# Reading a Nanobody Interface on an Archaeal Cupin-Domain Protein

The target is a cupin domain-containing protein from Archaea, and the sequence used here may be only one domain of it. Cupins are a large protein family named for their small, barrel-shaped fold. The binder is a nanobody, a single antibody domain that usually recognizes its partner through three loops called CDR1, CDR2 and CDR3, held in place by a more constant framework.

Target sequence: MSVRIRKLAEEPGEQVTEEGFSGVNNVWVVQKRDEMGPFSSRIFRIEPGGHTDLHSHDREHIAVVIRGTCRVEGNGAVEDVREGSIIAVGKGVNHRFTNTGQKRIALLIMNFFQAPSE

Starting binder sequence: EVQLVESGGGLVQAGGSLRLSCVASGITSIAPHMAWYRQPPGNERDWVATINTVGTYYADSVKGRFTVSRDNAKNTLYLQMNSLEPEDTATYYCWDLRRNIWGQGTLVTVSS

In silico complex, binder last:
């Protein structure tokens, strides 16, 4: 088959157990080891009150709010963004995504990797 | 291994108060990311409150009446429930969000 279809609602995902995460489930869309090159993508499903780690990386990434409303914190800015919003996070920018709402939300995360400068 | 045990449920009159406890065992410290959910009779489990390192969060239906807190020394999560209404009747569960572990539940019945 030249077309592969997966239904997000049927994906069990895996709980993110890393320090700093709260109530986050991960579904891999494209893992770094896939033939897509230096790229990975995943969907975070975040429970009410849940959040990602407050952290920065030496990489750029883009997040799309695919369901619900997400609070974005980054370098002194705090903003609530709705479904359909596209969030670009530059290298070295501290950021966190938080679900301050009443229902589970979903974010599509796309990571673009470069060789470490060290 | 890691277990969560809820207690403090019971029968209470409308307008009354209850304090629920959730004791964690099998770990060295209570998880920083905990939540309360409830399941009304014949219904699905609904979110009630979350406490984590960022803050506390509440479902609209319980805001101003319920307060979530924790005591790290006792590995215990609390839910203070005031101004109880018949609609609050449910089995209440605590949830360790990071470990994805649920307690067994404690029944709260609010009579008119």
């Amino acid at each position: 088959m030249s077309v592969r279809i997966r239904k997000l609602a049927e994906e069990p995902g895996e709980q993110v157990t890393e320090e700093g995460f709260s109530g986050v489930n991960n579904v891999w869309v494209v893992q770094k080891r896939d033939e897509m090159g230096p790229f990975s993508s995943r969907i975070f499903r975040i429970e009410p009150g849940g959040h990602t780690d407050l952290h920065s990386h030496d990489r750029e990434h883009i997040a799309v709010v695919i369901r619900g409303t997400c609070r974005v914190e980054g370098n002194g800015a705090v903003e609530d963004v709705r479904e359909g919003s596209i969030i670009a996070v530059g290298k070295g920018v501290n950021h966190r995504f938080t679900n301050t709402g009443q229902k589970r939300i979903a974010l599509l995360i796309m990571n673009f990797f470069q060789a470490p400068s060290e | 291994e890691v277990q969560l045990v809820e207690s403090g449920g019971g029968l209470v009159q409308a307008g009354g108060s209850l304090r629920l406890s959730c004791v964690a065992s099998g770990i060295t410290s209570i998880a920083p990311h905990m939540a309360w959910y409830r399941q009304p009779p014949g219904n699905e489990r609904d979110w009630v409150a979350t406490i984590n390192t960022v803050g506390t969060y509440y479902a609209d239906s319980v805001k101003g009446r319920f307060t979530v807190s924790r005591d790290n020394a006792k590995n215990t999560l609390y839910l203070q429930m005031n101004s109880l209404e018949p609609e609050d009747t449910a089995t209440y569960y605590c949830w360790d969000l990071r470990r994805n572990i649920w307690g067994q539940g404690t029944l709260v019945t609010v009579s008119s």

Residues in both chains are numbered sequentially along the sequences shown, not by an antibody numbering scheme.

The target site considered here is built mostly from loops. One stretch runs from Q15 to G23 and leads into a strand at V24 and N25. A second runs from E47 to H51, and G101 and Q102 lie at the edge. Glycines are common, so much of the surface is exposed backbone, with few large side chains to grip. E47 brings a negative charge, while Q15, T17, S22 and Q102 are polar.

All structures and outcomes here are computed, not measured: each effect comes from comparing a prediction model's scores for one interface with its scores for another. Each step changes the working design, meaning the best design so far, and a change is kept only if it scores higher. The starting design has no confidently predicted placement on the target, so its contacts cannot be listed.

## 1. H33->L

This substitution replaces the binder's H33, in CDR1, with leucine. The variant scores below the working design. Histidine has a polar aromatic ring that can hydrogen-bond; leucine is greasy and cannot. Losing that polar ability may matter on a site with so much exposed backbone, but this is only an inference, because neither version is placed confidently enough to show what residue 33 touches. H33 stays.

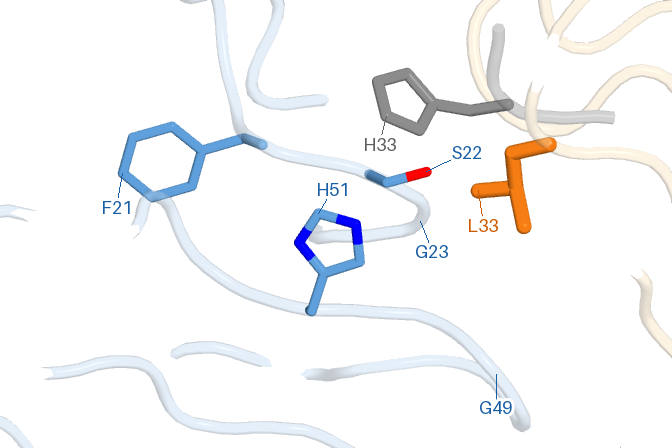
Close-up of H33->L, with the old side chain in gray, the new one in orange and target residues F21, S22, G23, G49 and H51 in blue. Throughout, dashed lines are the polar contacts of just the one model drawn; the text goes by what most predictions agree on, which may be fewer bonds.

## 2. H33->Y + N100->V

Two loops change together here: H33 in CDR1 becomes tyrosine, and N100 in CDR3 becomes valine. The pair scores below the working design. Tyrosine keeps an aromatic ring and a polar group but is larger than histidine, while valine gives up asparagine's polar amide for a small greasy side chain. Either change could be responsible, and the step does not separate them. With no dependable placement before or after, the contacts offer no explanation. Both original residues remain.

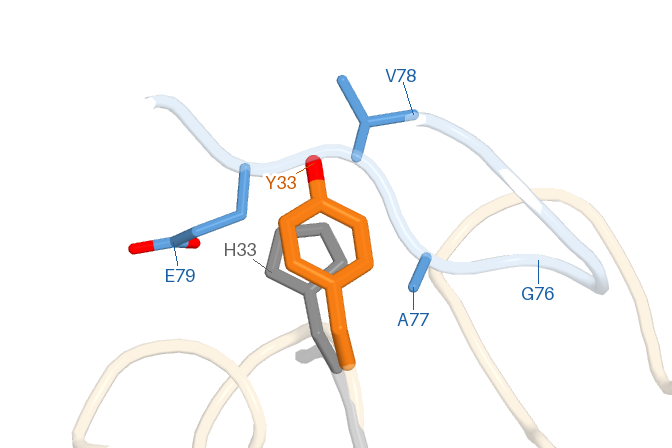
Close-up of H33->Y, with the old binder laid onto the new pose and target residues G76, A77, V78 and E79 drawn.

## 3. N52->Q

In CDR2, the binder's N52 becomes glutamine. The result scores below the working design. This is a subtle swap: both side chains end in the same amide group, but glutamine is longer by one carbon and more flexible. Since the chemistry is conserved, the longer reach is the likeliest culprit, perhaps because it moves the amide out of position. The model gives no trustworthy contacts for either version, so that remains a guess. The working design keeps N52.

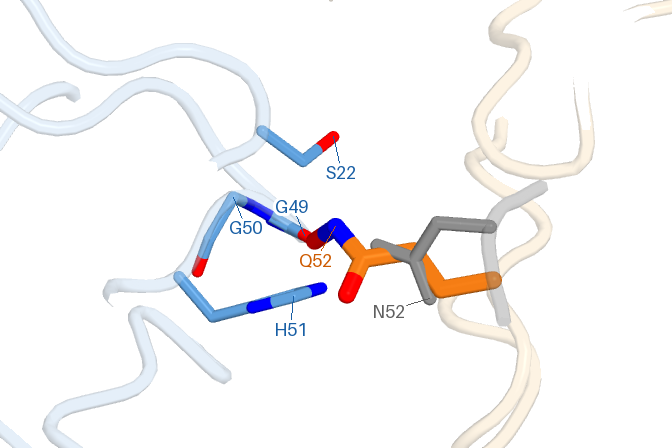
Close-up of N52->Q, with target residues S22, G49, G50 and H51 drawn.

## 4. T53->F + R98->Q

T53, in CDR2, becomes phenylalanine, and R98, in CDR3, becomes glutamine. Together they score below the working design. The first substitution puts a large aromatic ring where a small polar side chain was; the second removes a positive charge but keeps the side chain polar. These are very different changes, and the joint result cannot be assigned to either. No contact is predicted with confidence at either position, so the cause stays open. T53 and R98 are both retained.

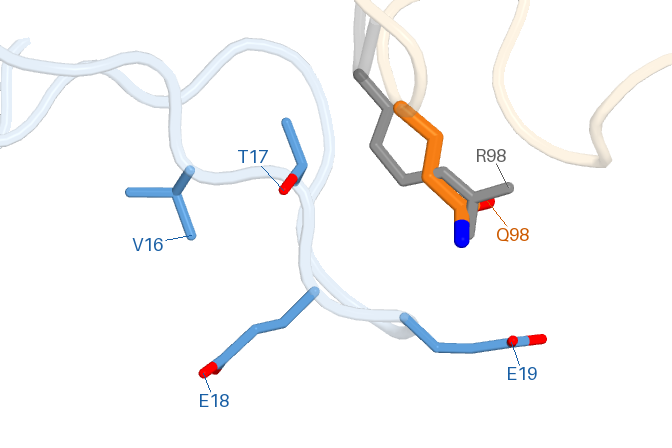
Close-up of R98->Q, with target residues V16, T17, E18 and E19 drawn.

## 5. T50->N

The binder's T50 lies at the start of CDR2, and here it becomes asparagine. The variant scores below the working design. Threonine is compact and carries a hydroxyl; asparagine is also polar, but it carries a bulkier amide. Polarity alone therefore does not seem to be enough at this position, and size or the kind of polar group may count too. No reliable contacts are available to test that idea. T50 stays in place.

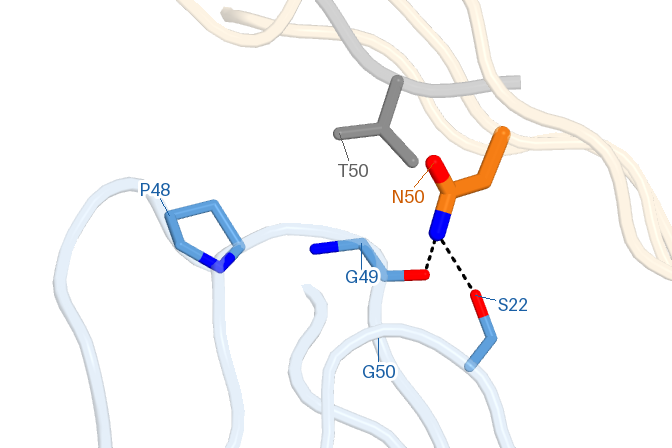
Close-up of T50->N, with target residues S22, P48, G49 and G50 drawn.

## 6. T50->S + R98->Q

T50 changes again, this time to serine, alongside R98->Q in CDR3. The combination scores below the working design. Serine is the gentlest replacement for threonine: it keeps the hydroxyl and loses only a methyl group. R98->Q, by contrast, removes a full charge. It would be tempting to blame the larger change, but the two were made together, and the uncertain placement gives no contacts to settle the matter. Neither substitution is carried forward.

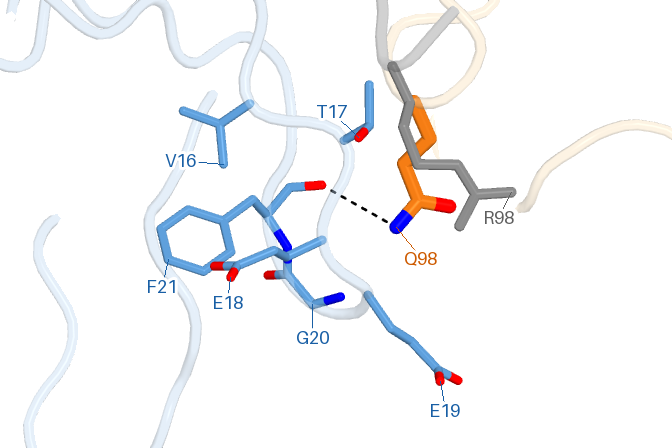
Close-up of R98->Q, with target residues V16, T17, E18, E19, G20 and F21 drawn.

## 7. Y57->N

Y57 sits near the end of CDR2, and this substitution turns it into asparagine. The variant scores below the working design. Tyrosine offers a broad aromatic ring with a hydroxyl at its tip, whereas asparagine is small and purely polar. The loss of aromatic surface is a reasonable suspect, since a ring can cover exposed backbone in a way that a short amide cannot. The predicted placements are too uncertain to confirm it. Y57 remains.

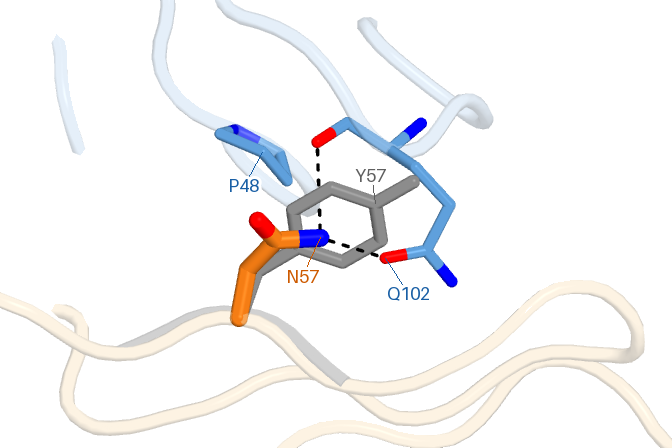
Close-up of Y57->N, with the old binder laid onto the new pose and target residues P48 and Q102 drawn.

## 8. N100->R

Near the end of CDR3, N100 becomes arginine. This scores below the working design. Arginine is much longer than asparagine and positively charged, and it joins two arginines already present in this short loop, R98 and R99. Crowding three like charges together may be unfavorable, though the model shows no dependable contacts that would prove it. The working design goes on with N100.

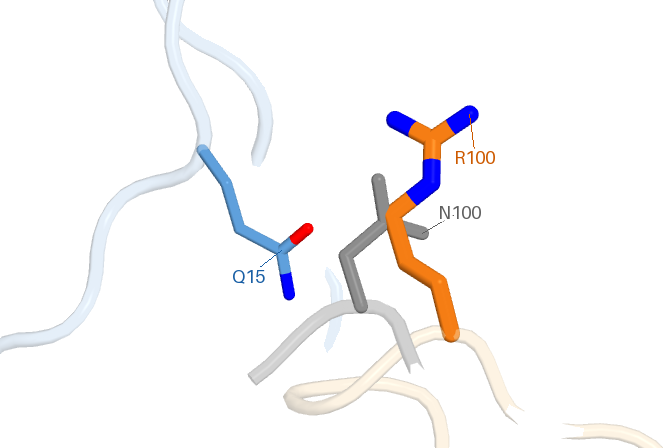
Close-up of N100->R, with target residue Q15 drawn.

## 9. R98->T + N100->L

Two CDR3 positions change at once: R98 becomes threonine and N100 becomes leucine. The pair scores below the working design. Threonine is short and uncharged, so arginine's reach and charge both disappear; leucine replaces a polar amide with a greasy side chain. The loop becomes less polar overall, which may suit this largely polar site poorly. No confident contacts back that reading, and the two effects cannot be told apart. Both positions revert.

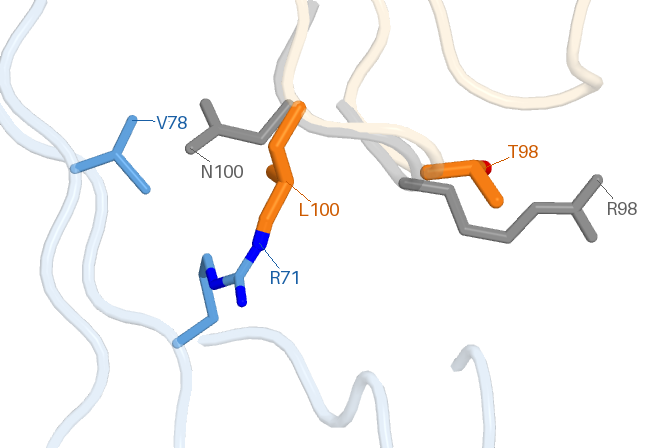
Close-up of R98->T + N100->L, with the old binder laid onto the new pose and target residues R71 and V78 drawn.

## 10. T53->P

Here the binder's T53, in the middle of CDR2, becomes proline. The variant scores below the working design. Proline's side chain closes back onto its own backbone, which makes the chain rigid and removes a backbone hydrogen-bonding group. A change in loop shape could therefore explain the drop without T53 touching the target at all. Nothing in the uncertain predicted placement can decide the question. T53 is kept.

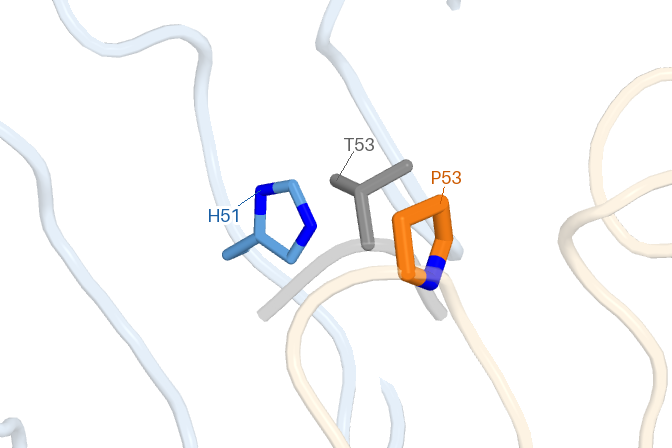
Close-up of T53->P, with target residue H51 drawn.

## 11. R98->S

R98 in CDR3 is changed alone, to serine. The result scores below the working design. Because nothing else differs, the drop belongs to this substitution. Serine is tiny next to arginine; it keeps a hydroxyl but loses the charge and nearly all the reach. The likely lesson is that simply trimming this side chain leaves too little to work with, although no reliable contacts show what is lost. R98 stays.

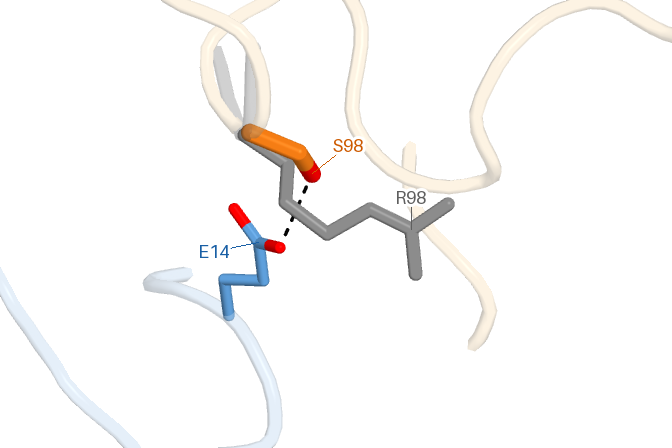
Close-up of R98->S, with the old binder laid onto the new pose and target residue E14 drawn.

## 12. W95->H + R98->D

W95, at the start of CDR3, becomes histidine, while R98 becomes aspartate. The pair scores below the working design. Tryptophan is the largest aromatic side chain, so histidine gives up much of its surface. Aspartate reverses the charge at 98, which may be unwelcome near a target region that carries several acidic residues. Either change could account for the result, and no confident contacts favor one over the other. Neither is kept.

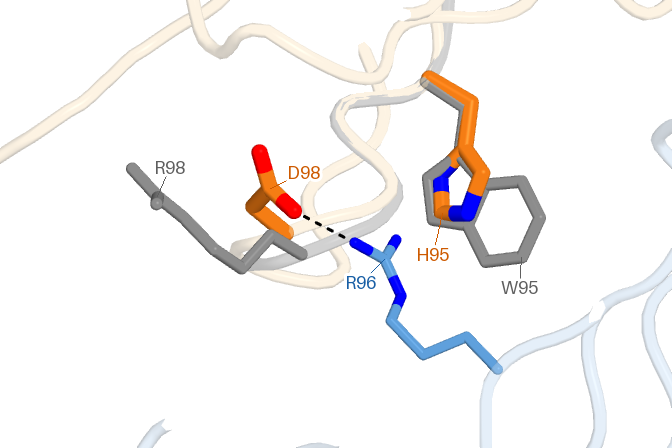
Close-up of R98->D + W95->H, with the old binder laid onto the new pose and target residue R96 drawn.

## 13. Y57->E

Y57 in CDR2 is substituted again, now by glutamate. The variant scores below the working design. Glutamate is flexible and negatively charged and has no ring. As with asparagine at this position, the aromatic surface is gone, and that shared loss may explain both results more simply than charge does. The placement remains too uncertain for contacts to support this. The working design still carries Y57.

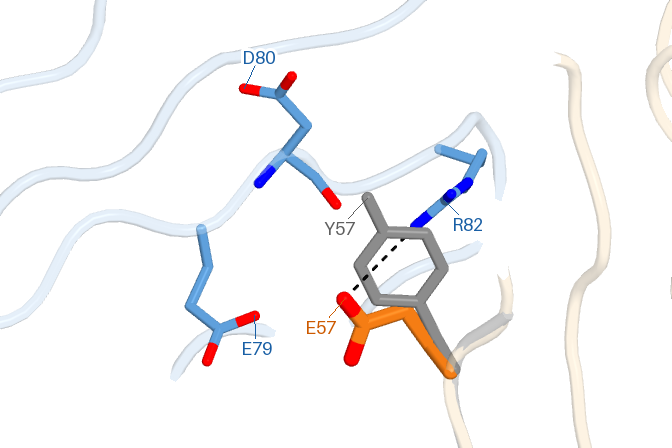
Close-up of Y57->E, with the old binder laid onto the new pose and target residues E79, D80 and R82 drawn.

## 14. R98->H

R98 in CDR3 becomes histidine, with no other change. This variant scores above the working design and replaces it. The model now places the binder with confidence: H98 rests against the target's T17 and F21, and its side chain hydrogen-bonds to the backbone of F21. Histidine combines a compact aromatic ring with polar groups. Glutamine, threonine, serine and aspartate, all seen at this position in lower-scoring variants, have no ring, so the combination of ring and polarity is a plausible reason for the gain.

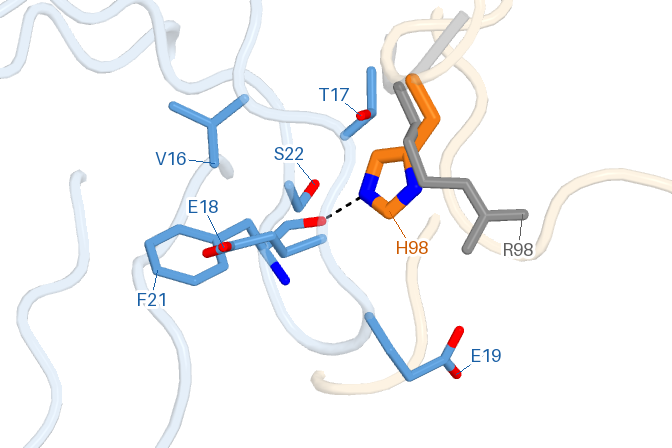
Close-up of R98->H, with target residues V16, T17, E18, E19, F21 and S22 drawn.

## 15. Y57->L

With H98 in place, Y57 in CDR2 becomes leucine. The variant scores far below the working design. In the working design, Y57 lies against the target's G49; with leucine, the confident placement disappears, and that contact with it. Leucine is greasy and fairly large, so bulk and hydrophobicity alone do not seem to substitute for tyrosine. A flat aromatic ring probably suits a glycine, which has no side chain of its own to offer. Y57 stays.

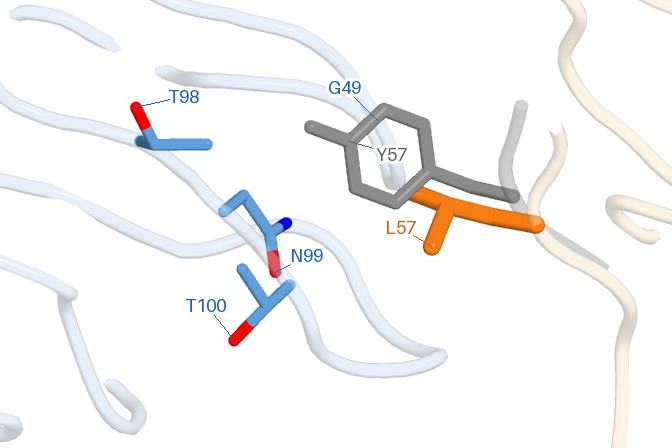
Close-up of Y57->L, with target residues G49, T98, N99 and T100 drawn.

## 16. L97->F

L97, next to H98 in CDR3, becomes phenylalanine. It scores far above the working design and is carried forward. The leucine touches only the target's G23. The phenylalanine reaches Q15, G23, V24, N25 and E47, and the backbone of residue 97 gains a hydrogen bond to Q15. Elsewhere, the binder's H33 now packs against G23 and uses its side chain to hydrogen-bond to that glycine's backbone. The larger aromatic surface of phenylalanine probably lets CDR3 cover more of the site.

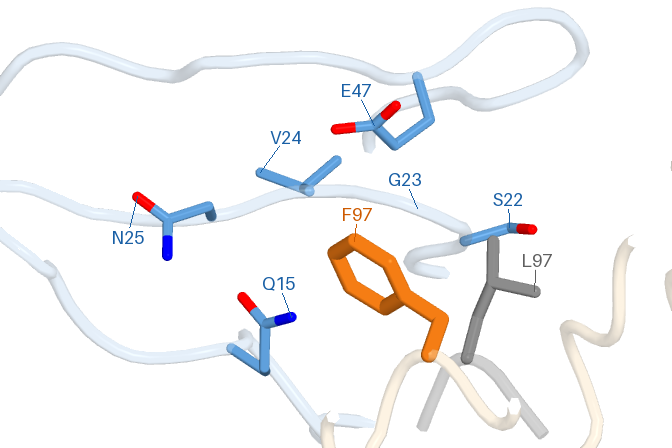
Close-up of L97->F, with target residues Q15, S22, G23, V24, N25 and E47 drawn.

## 17. V54->S + Y57->H

Two CDR2 positions change together: V54 becomes serine and Y57 becomes histidine. The pair scores far below the working design. Before the change, V54 packs against the target's H51 and Y57 against G49; afterwards, no placement is confident and neither contact can be relied on. Serine is smaller and more polar than valine, and histidine has a smaller ring than tyrosine, so both swaps reduce the surface available for packing. That shared loss may explain the fall, but the share owed to each is unknown. Both revert.

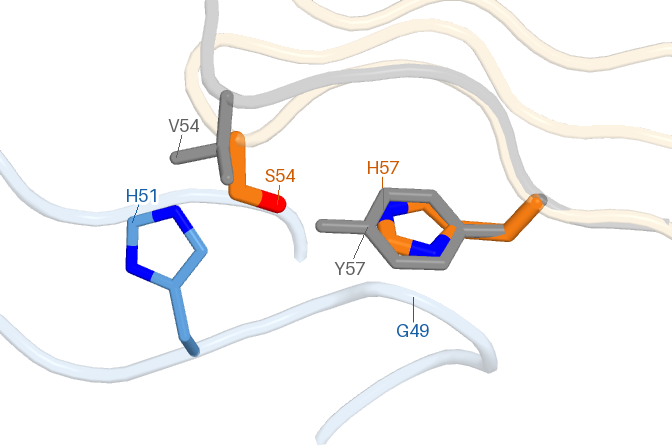
Close-up of V54->S + Y57->H, with the variant laid onto the earlier design's pose and target residues G49 and H51 drawn.

## 18. I30->L + A31->S

Two neighbors in CDR1 change: I30 becomes leucine and A31 becomes serine. Together they score above the working design and are kept. Neither position has a steady contact with the target, before or after, so direct contacts do not explain the gain. Both changes are mild: leucine is an isomer of isoleucine, and serine adds one hydroxyl to alanine. An indirect effect on the loop is possible, but nothing here demonstrates it, or shows which substitution matters.

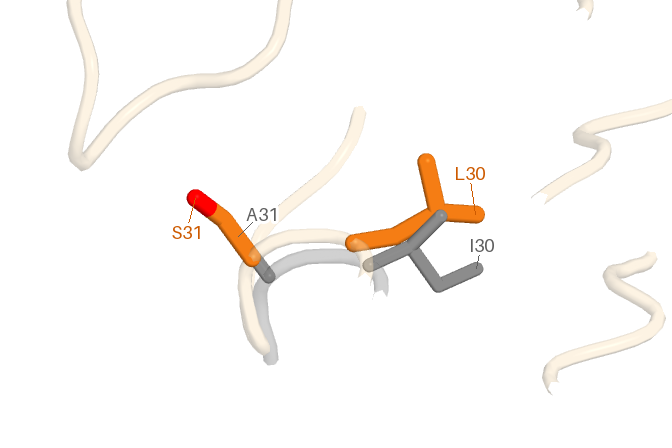
Close-up of I30->L + A31->S, where no target residue is close enough to be drawn.

## The best design

The best design overall is the one from step 18. It differs from the start by I30->L, A31->S, L97->F and R98->H, scores far above it, and has a confidently predicted interface.

Final binder sequence: EVQLVESGGGLVQAGGSLRLSCVASGITSLSPHMAWYRQPPGNERDWVATINTVGTYYADSVKGRFTVSRDNAKNTLYLQMNSLEPEDTATYYCWDFHRNIWGQGTLVTVSS

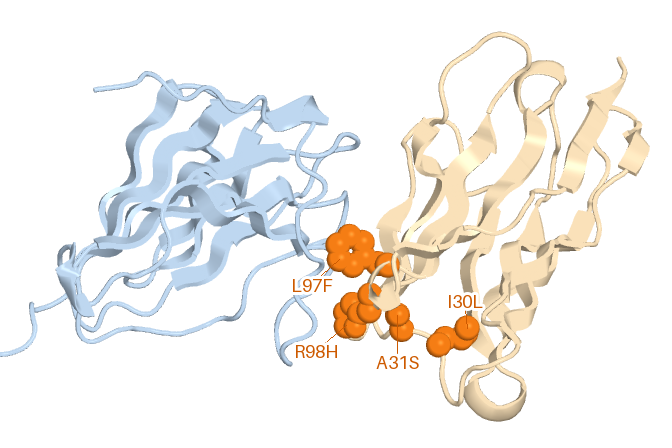
The whole final complex, with the target in pale blue, the binder in pale orange and the side chains that differ from the start shown as orange spheres.

## What this target wants from a binder

The predictions favor a CDR3 that presents aromatic side chains to the target's first loop and the strand after it. F97 is the clearest case: it packs on Q15, G23, V24 and E47, and its backbone hydrogen-bonds to Q15. Beside it, H98 packs on T17. Position 98 favors histidine over arginine and serine in direct comparisons; glutamine, threonine and aspartate also fell short, but always with a second change present. W95 packs on E47 and N100 on Q15. Arginine at 100 is disfavored on its own, while the evidence against valine or leucine there, and against histidine at 95, comes only from pairs.

CDR2 covers the glycine-rich loop. Y57 lies on G49, and asparagine, glutamate and leucine each score lower there, so a tyrosine is worth protecting; histidine failed only alongside V54->S. V54 packs on H51, which hints at a modest greasy side chain. N52 hydrogen-bonds to S22 and to the backbone of G49, and even the slightly longer glutamine is disfavored. T50 hydrogen-bonds to the backbone of P48, and asparagine does not replace it well. T53 makes no listed contact, yet proline there still costs score, so loop shape deserves care.

In CDR1, H33 hydrogen-bonds to S22 and to the backbone of G23, a role that leucine's side chain cannot fill. The framework helps too: Y37 hydrogen-bonds to E47, W47 packs on P48 and Q102, and D60 hydrogen-bonds to Q102. None of these three was varied, so their importance is inferred from contacts alone.

In short, the predictions favor aromatic rings over exposed glycines and well-sized polar side chains where the target's backbone can be hydrogen-bonded. They advise against trimming or stripping the rings from the packing positions, and against assuming that a similar side chain will do the same job. The gain from CDR1 positions 30 and 31 is a reminder that some predicted improvements have no visible cause at the interface.